# Editing a minibinder against a DUF4031 protein

The starting design was a 64-residue minibinder that laid two helices against a DUF4031 domain-containing protein from Pseudomonadota. All structures and binding effects here were computed, and none was checked by experiment.

Target sequence: MAVYVDAPRHRVGRMVMCHMLADSMEELLAMADRIGVARKWFQPVSHPHFDICKAMRAKAVAAGAIEVERRQLVDVMKRYRSKWFADLDERAAVEAAKAACASRTRSRTKEIRHD

Starting binder: NKNRILSRSELESVLMWLYAQGYPRAFRELFAAVRAGEKITVRDLERLLARHGVPFEEYINQPQ

Co-folded model of the target and the binder:
Amino acid sequence: MAVYVDAPRHRVGRMVMCHMLADSMEELLAMADRIGVARKWFQPVSHPHFDICKAMRAKAVAAGAIEVERRQLVDVMKRYRSKWFADLDERAAVEAAKAACASRTRSRTKEIRHD
Amino acid sequence: NKNRILSRSELESVLMWLYAQGYPRAFRELFAAVRAGEKITVRDLERLLARHGVPFEEYINQPQ
Repeated sequence: MAVYVDAPRHRVGRMVMCHMLADSMEELLAMADRIGVARKWFQPVSHPHFDICKAMRAKAVAAGAIEVERRQLVDVMKRYRSKWFADLDERAAVEAAKAACASRTRSRTKEIRHD
Repeated sequence: NKNRILSRSELESVLMWLYAQGYPRAFRELFAAVRAGEKITVRDLERLLARHGVPFEEYINQPQ
């Protein structure tokens, strides 16, 4: 599980920027927090990422981000959304099962019908 | 058009943004609706976010 940065590019505006992506939302956001990139700059479209300047790129690499070529990011982008939402679906199912169990214990044991 | 039904992709983008900005109650409610297969209009989303005090103008106005 990793955070990735590509080469700095000429961007609209005054800074040379690169993309920062990760294998998960949690890793991406943790790196942003660590290097001091405000979460308001998070961009969910068309893939979850931050655009970061050269100074922040250097900080990300020092914190363990992997330098990649742009075409290596294509594979990360293809997998990112579906993997993250699949993991969320799994977590939601677990939490729903825990809530159902706790409710049954605390309030009522009404779940008698099975068929 | 506030009656326009949001696409899955649009809803996923809002969900990721809610997660990133730290709105867990709004995230959970929207995610539950998406998982249930509910048709969610622009108006529905605005009402949901307003109930949770989410500053949706920040999402609409975020840079590309």

On the binder's first helix, M16 sat among target M25, F42, P44, P48, R81, W84 and F85, a mostly hydrophobic patch. Binder Y19 and A20 packed alongside, and E12 formed a salt bridge with target R81. From the second helix, F27 and F31 covered target L88, while R35 paired with target D89.

## S9->A and Y19->R

The variant combining S9->A and Y19->R came out behind the start in the prediction. Binder S9 had only grazed target R81, whereas Y19 had packed against target M25, L29 and W84 and hydrogen-bonded to E26. The variant could not be placed reliably, and neither edit can be blamed alone.

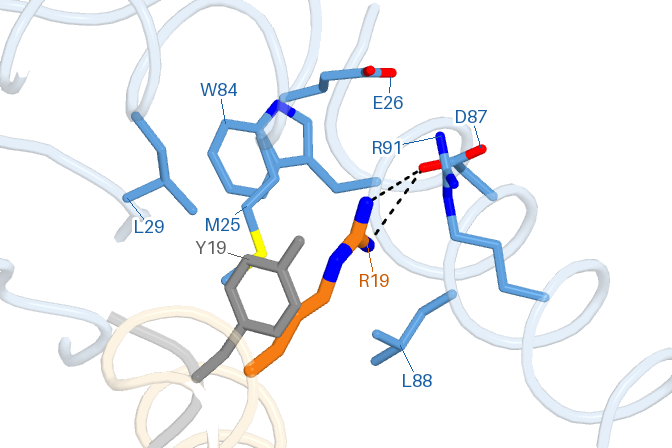
Y19->R near target M25, E26 and W84, with the old side chain gray, the new one orange and target residues blue. Throughout, dashed lines are the polar contacts of just the one model drawn; a bond that most other predictions lack is treated as absent in the text.

## A20->E

Computed binding fell sharply with A20->E. The alanine had nestled against target L29 and F42, its backbone hydrogen-bonded to target R39. No dependable pose emerged, but a longer, charged side chain probably suited this snug, nonpolar spot poorly.

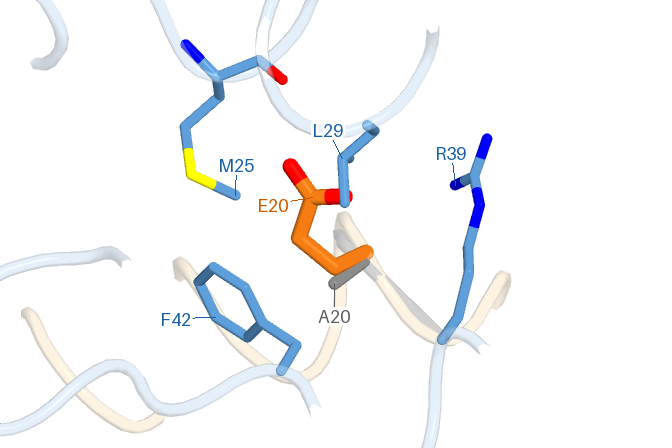
A20->E overlaid on the earlier pose, near target L29, R39 and F42.

## R8->F

R8->F was expected to make a weaker binder. The arginine had only brushed target F85. Aromatic rings can stack, but the variant's placement was too uncertain to show this or explain the loss.

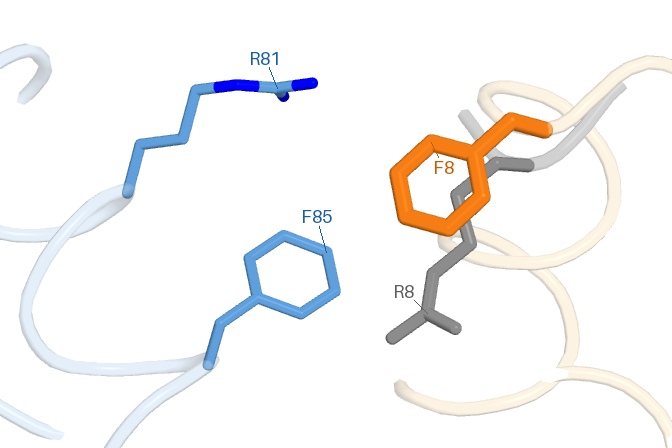
R8->F beside target R81 and F85.

## M16->F

With M16->F, computed binding went up, and this variant became the running best. The phenylalanine kept target M25, F42, P48, W84 and F85, exchanging P44 and R81 for Y80. A rigid ring plausibly filled this aromatic-rich hollow better than flexible methionine. Elsewhere, binder S13 gained a hydrogen bond to the backbone of target P44, W17 packed against that proline, and the backbone of binder P63 bonded to target Q43.

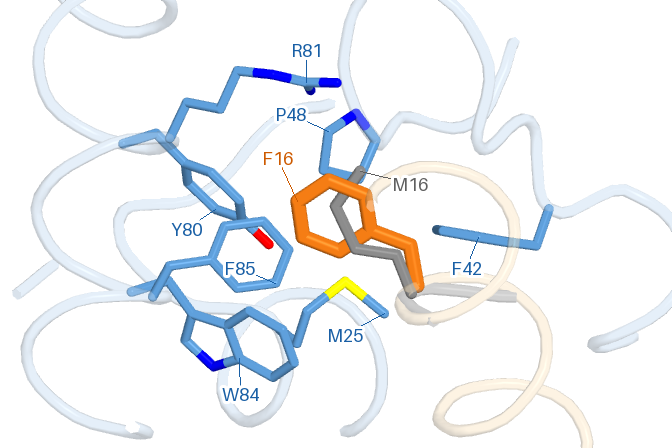
M16->F among target F42, Y80, W84 and F85.

## E12->D

E12->D landed far behind the running best in the prediction. The glutamate had formed a salt bridge with target R81 and leaned on target F85. Aspartate keeps the charge but is one carbon shorter, so reach probably mattered, although no trustworthy pose was available to confirm it.

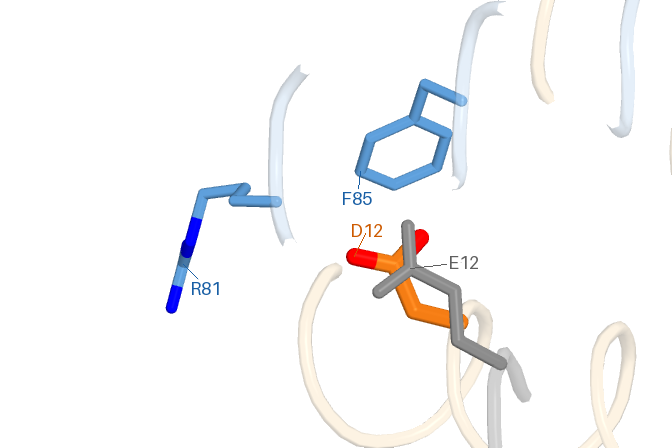
E12->D next to target R81 and F85.

## S9->V and F16->M

Together, S9->V and F16->M lowered computed binding. Valine, like serine, merely skimmed target R81. Methionine gave up target Y80, and the hydrogen bonds gained by binder S13 and P63 disappeared. This agreed with the earlier comparison at position 16, though the valine's share remained unknown.

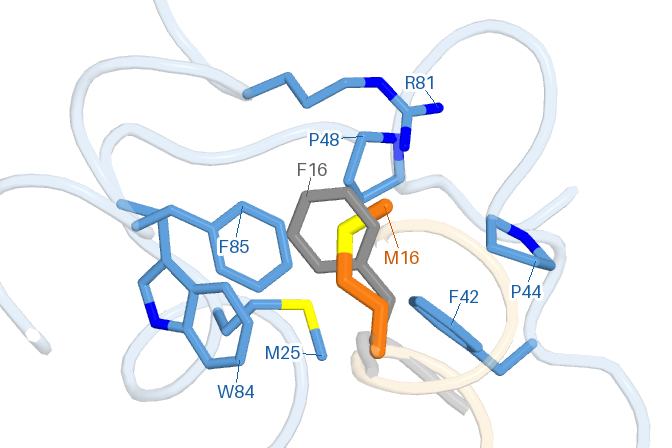
F16->M among target M25, F42, P44 and W84.

## F16->I and F31->L

The variant carrying F16->I and F31->L was expected to be a much weaker binder. Isoleucine stayed in the hollow but traded target Y80 for P44, while leucine kept target L88 and lost D89. Binder L15 also left target F85, and new contacts appeared with target R91, E95 and A96. Replacing both rings with smaller, branched groups may have shifted the binder's seating.

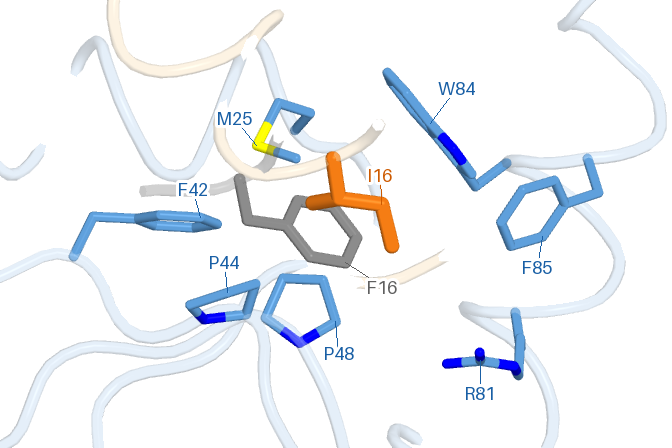
F16->I among target F42, P44, W84 and F85.

## Y59->I

Computed binding went down with Y59->I. The loop tyrosine had lightly touched target P44 and V45, whereas isoleucine made no lasting contact. Binder P63 also lost its bond to target Q43, suggesting that the tyrosine helped position the tail.

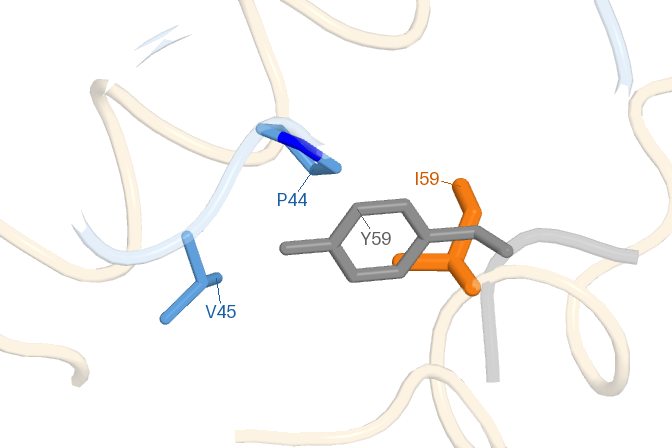
Y59->I near target P44 and V45.

## A20->W

The prediction put A20->W far behind the running best. Alanine had fitted closely against target L29 and F42, and the tryptophan variant found no convincing pose. Since both an acid and a large hydrophobic group fared badly here, limited room seemed the likeliest cause.

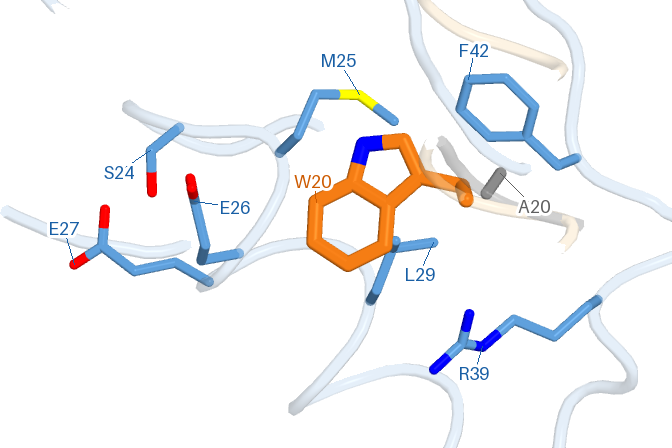
A20->W superimposed on the earlier pose, near target M25, L29 and F42.

## Y19->H

Y19->H gave what was expected to be a weaker binder. Histidine retained target M25 but lost the tyrosine's contacts with target E26, L29 and W84, including the hydrogen bond. The smaller ring apparently offered too little in return.

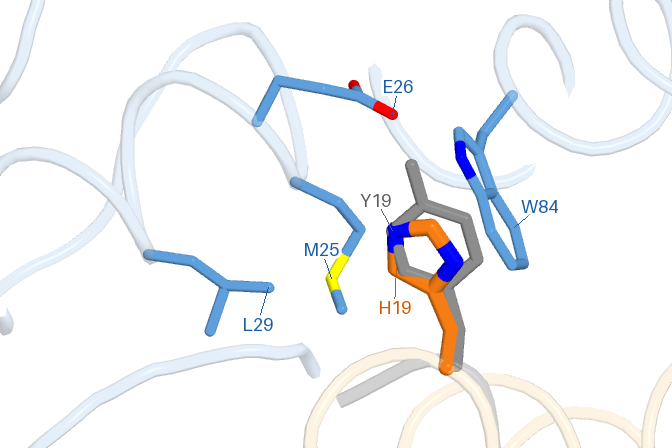
Y19->H beside target M25, E26, L29 and W84.

## Q21->M and Q64->M

Pairing Q21->M with Q64->M reduced computed binding. Binder M21 lay against target R39 and K40, but lacked the amide with which glutamine had hydrogen-bonded to the R39 backbone. At the tail, a faint touch on target Q43 and V45 vanished, as did the hydrogen bond from binder P63. Either edit could have contributed.

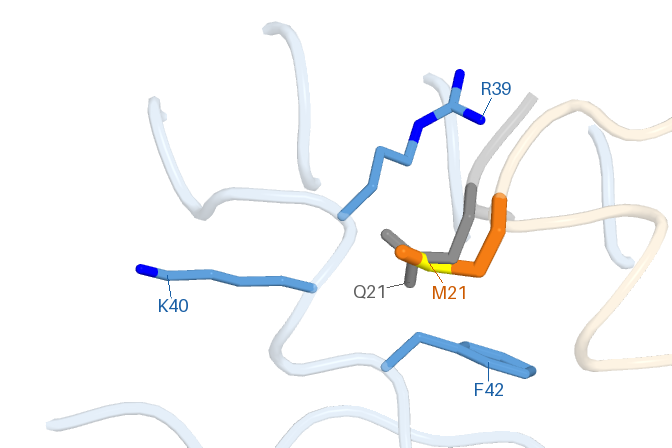
Q21->M near target R39, K40 and F42.

## R35->I

R35->I sent computed binding steeply down. In the running best, the arginine had rested against target D89. A short, nonpolar side chain cannot complement that acid, which may explain the drop, but the variant's position was unresolved.

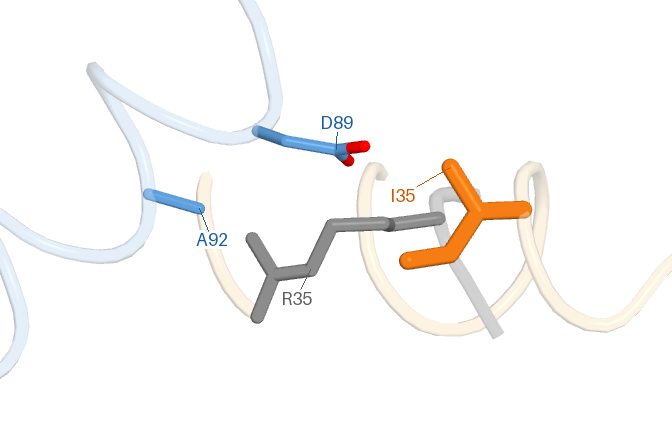
R35->I beside target D89 and A92.

## Q21->W and F31->L

With Q21->W and F31->L, the design came out far behind in the prediction. Binder Q21 had bonded to the backbone of target R39, and F31 had contacted target L88 and D89. The new contacts could not be established. Both variants containing F31->L fared very poorly, which cast suspicion on it without isolating it.

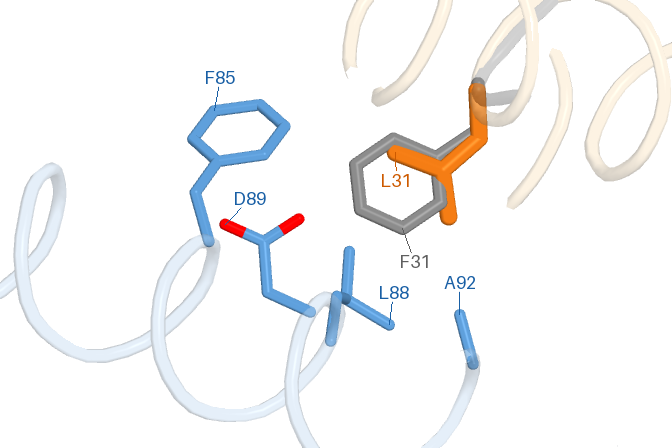
F31->L overlaid on the earlier pose, near target F85, L88 and D89.

## S13->M

S13->M was expected to weaken binding. Methionine packed against target P44 and V45, but could not reproduce the serine's hydrogen bond to the P44 backbone. Binder Q62 and P63 also lost contacts, so the added bulk may have displaced the tail.

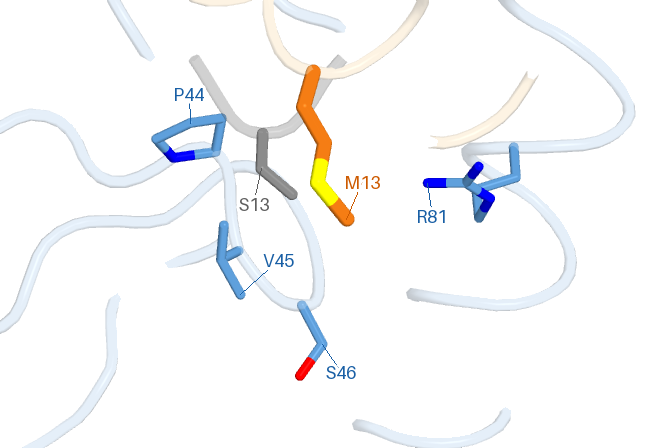
S13->M next to target P44 and V45.

## A20->M and Q64->E

Computed binding dropped a long way with A20->M and Q64->E. Binder A20 had sat tightly against target L29 and F42, while Q64 had scarcely met target Q43 and V45. No reliable arrangement emerged. Crowding at position 20 would match the earlier variants, although the tail edit may also have mattered.

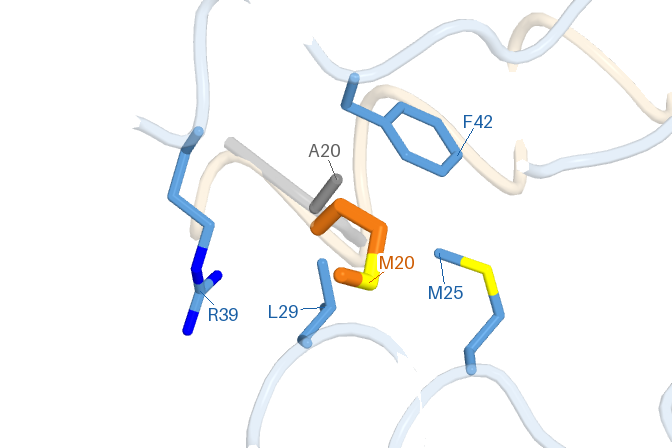
A20->M laid onto the earlier pose, near target L29, R39 and F42.

## R8->L

R8->L finished behind the running best in the prediction. The arginine's glancing contact with target F85 disappeared, and binder E12, L15 and F16 lost packing against target R81, F85 and Y80, respectively. With both hydrophobic replacements faring worse, this peripheral arginine may have helped indirectly.

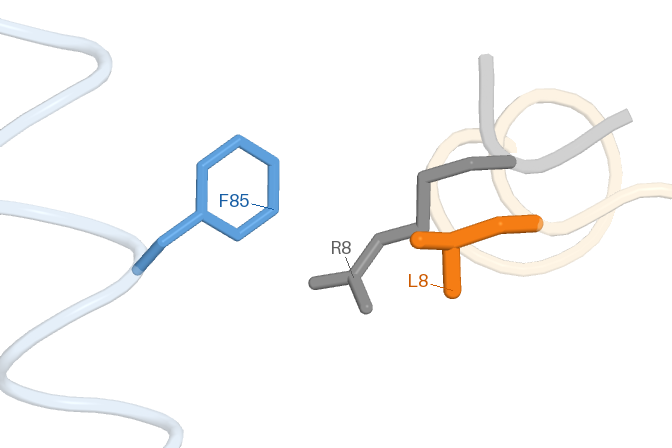
R8->L near target F85.

## Y19->E

Y19->E was expected to make a stronger binder and became the running best, with F16 retained. Glutamate kept target M25, left E26 and L29, and hydrogen-bonded to target W84. Binder L15 gained packing against that tryptophan, and A20 against target M25, though some other packing was lost. A carboxylate is a good acceptor for tryptophan's ring NH, and this bond, absent with histidine, may explain their different outcomes.

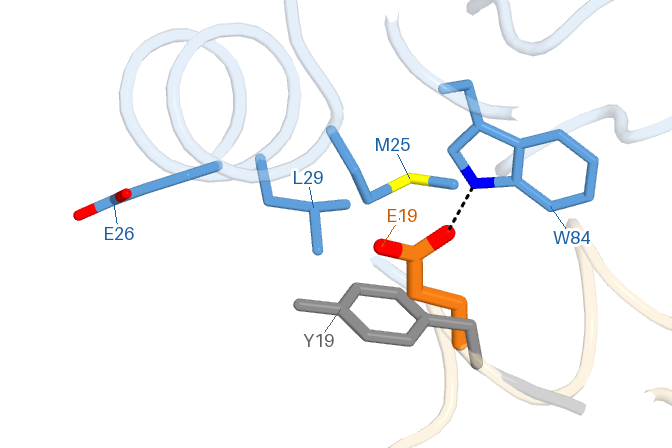
Y19->E beside target M25, E26, L29 and W84.

## I60->P and Q64->M

I60->P with Q64->M came out far ahead in the prediction, and both edits were kept. Isoleucine had made no stable contact, but proline packed against target P44, as binder Y59 now did too. Binder W17 gained target F42 and Q21 bonded to the backbone of target R39, while binder S13 lost its hydrogen bond. Proline restricts the backbone and may have steadied the loop. Binder M64 had no persistent partner, but neither edit was tried alone.

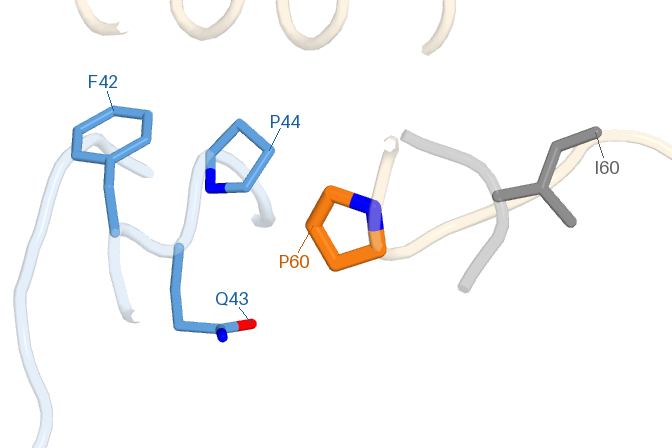
I60->P near target F42, Q43 and P44, with the old binder laid onto the new pose.

## What this target wants from a binder

The overall best carried M16->F, Y19->E, I60->P and Q64->M. It had a confidently modeled interface and was expected to be a much stronger binder than the start.

Final binder: NKNRILSRSELESVLFWLEAQGYPRAFRELFAAVRAGEKITVRDLERLLARHGVPFEEYPNQPM

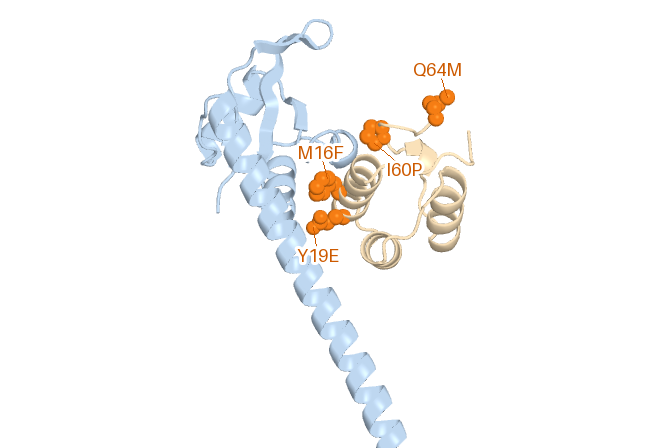
The whole final complex, with the target pale blue, the binder pale orange and side chains that differ from the start as orange spheres.

The predictions favored a hydrophobic center, with an aromatic ring at binder position 16 against target P48 and W84, a small alanine at 20 against target L29 and F42, and binder F27 and F31 over target L88. Binder S13, W17, Y59 and P60 gathered around target P44.

Around that center, they favored polar groups with the reach to meet a partner: glutamate at binder position 12 for target R81, glutamate at 19 for target W84, and arginine at 35 for target D89. Binder Q21 added a bond to the backbone of target R39. They disfavored enlarging binder position 20, shortening the acid at 12, and the hydrophobic replacements tried at 8, 13, 35 and 59.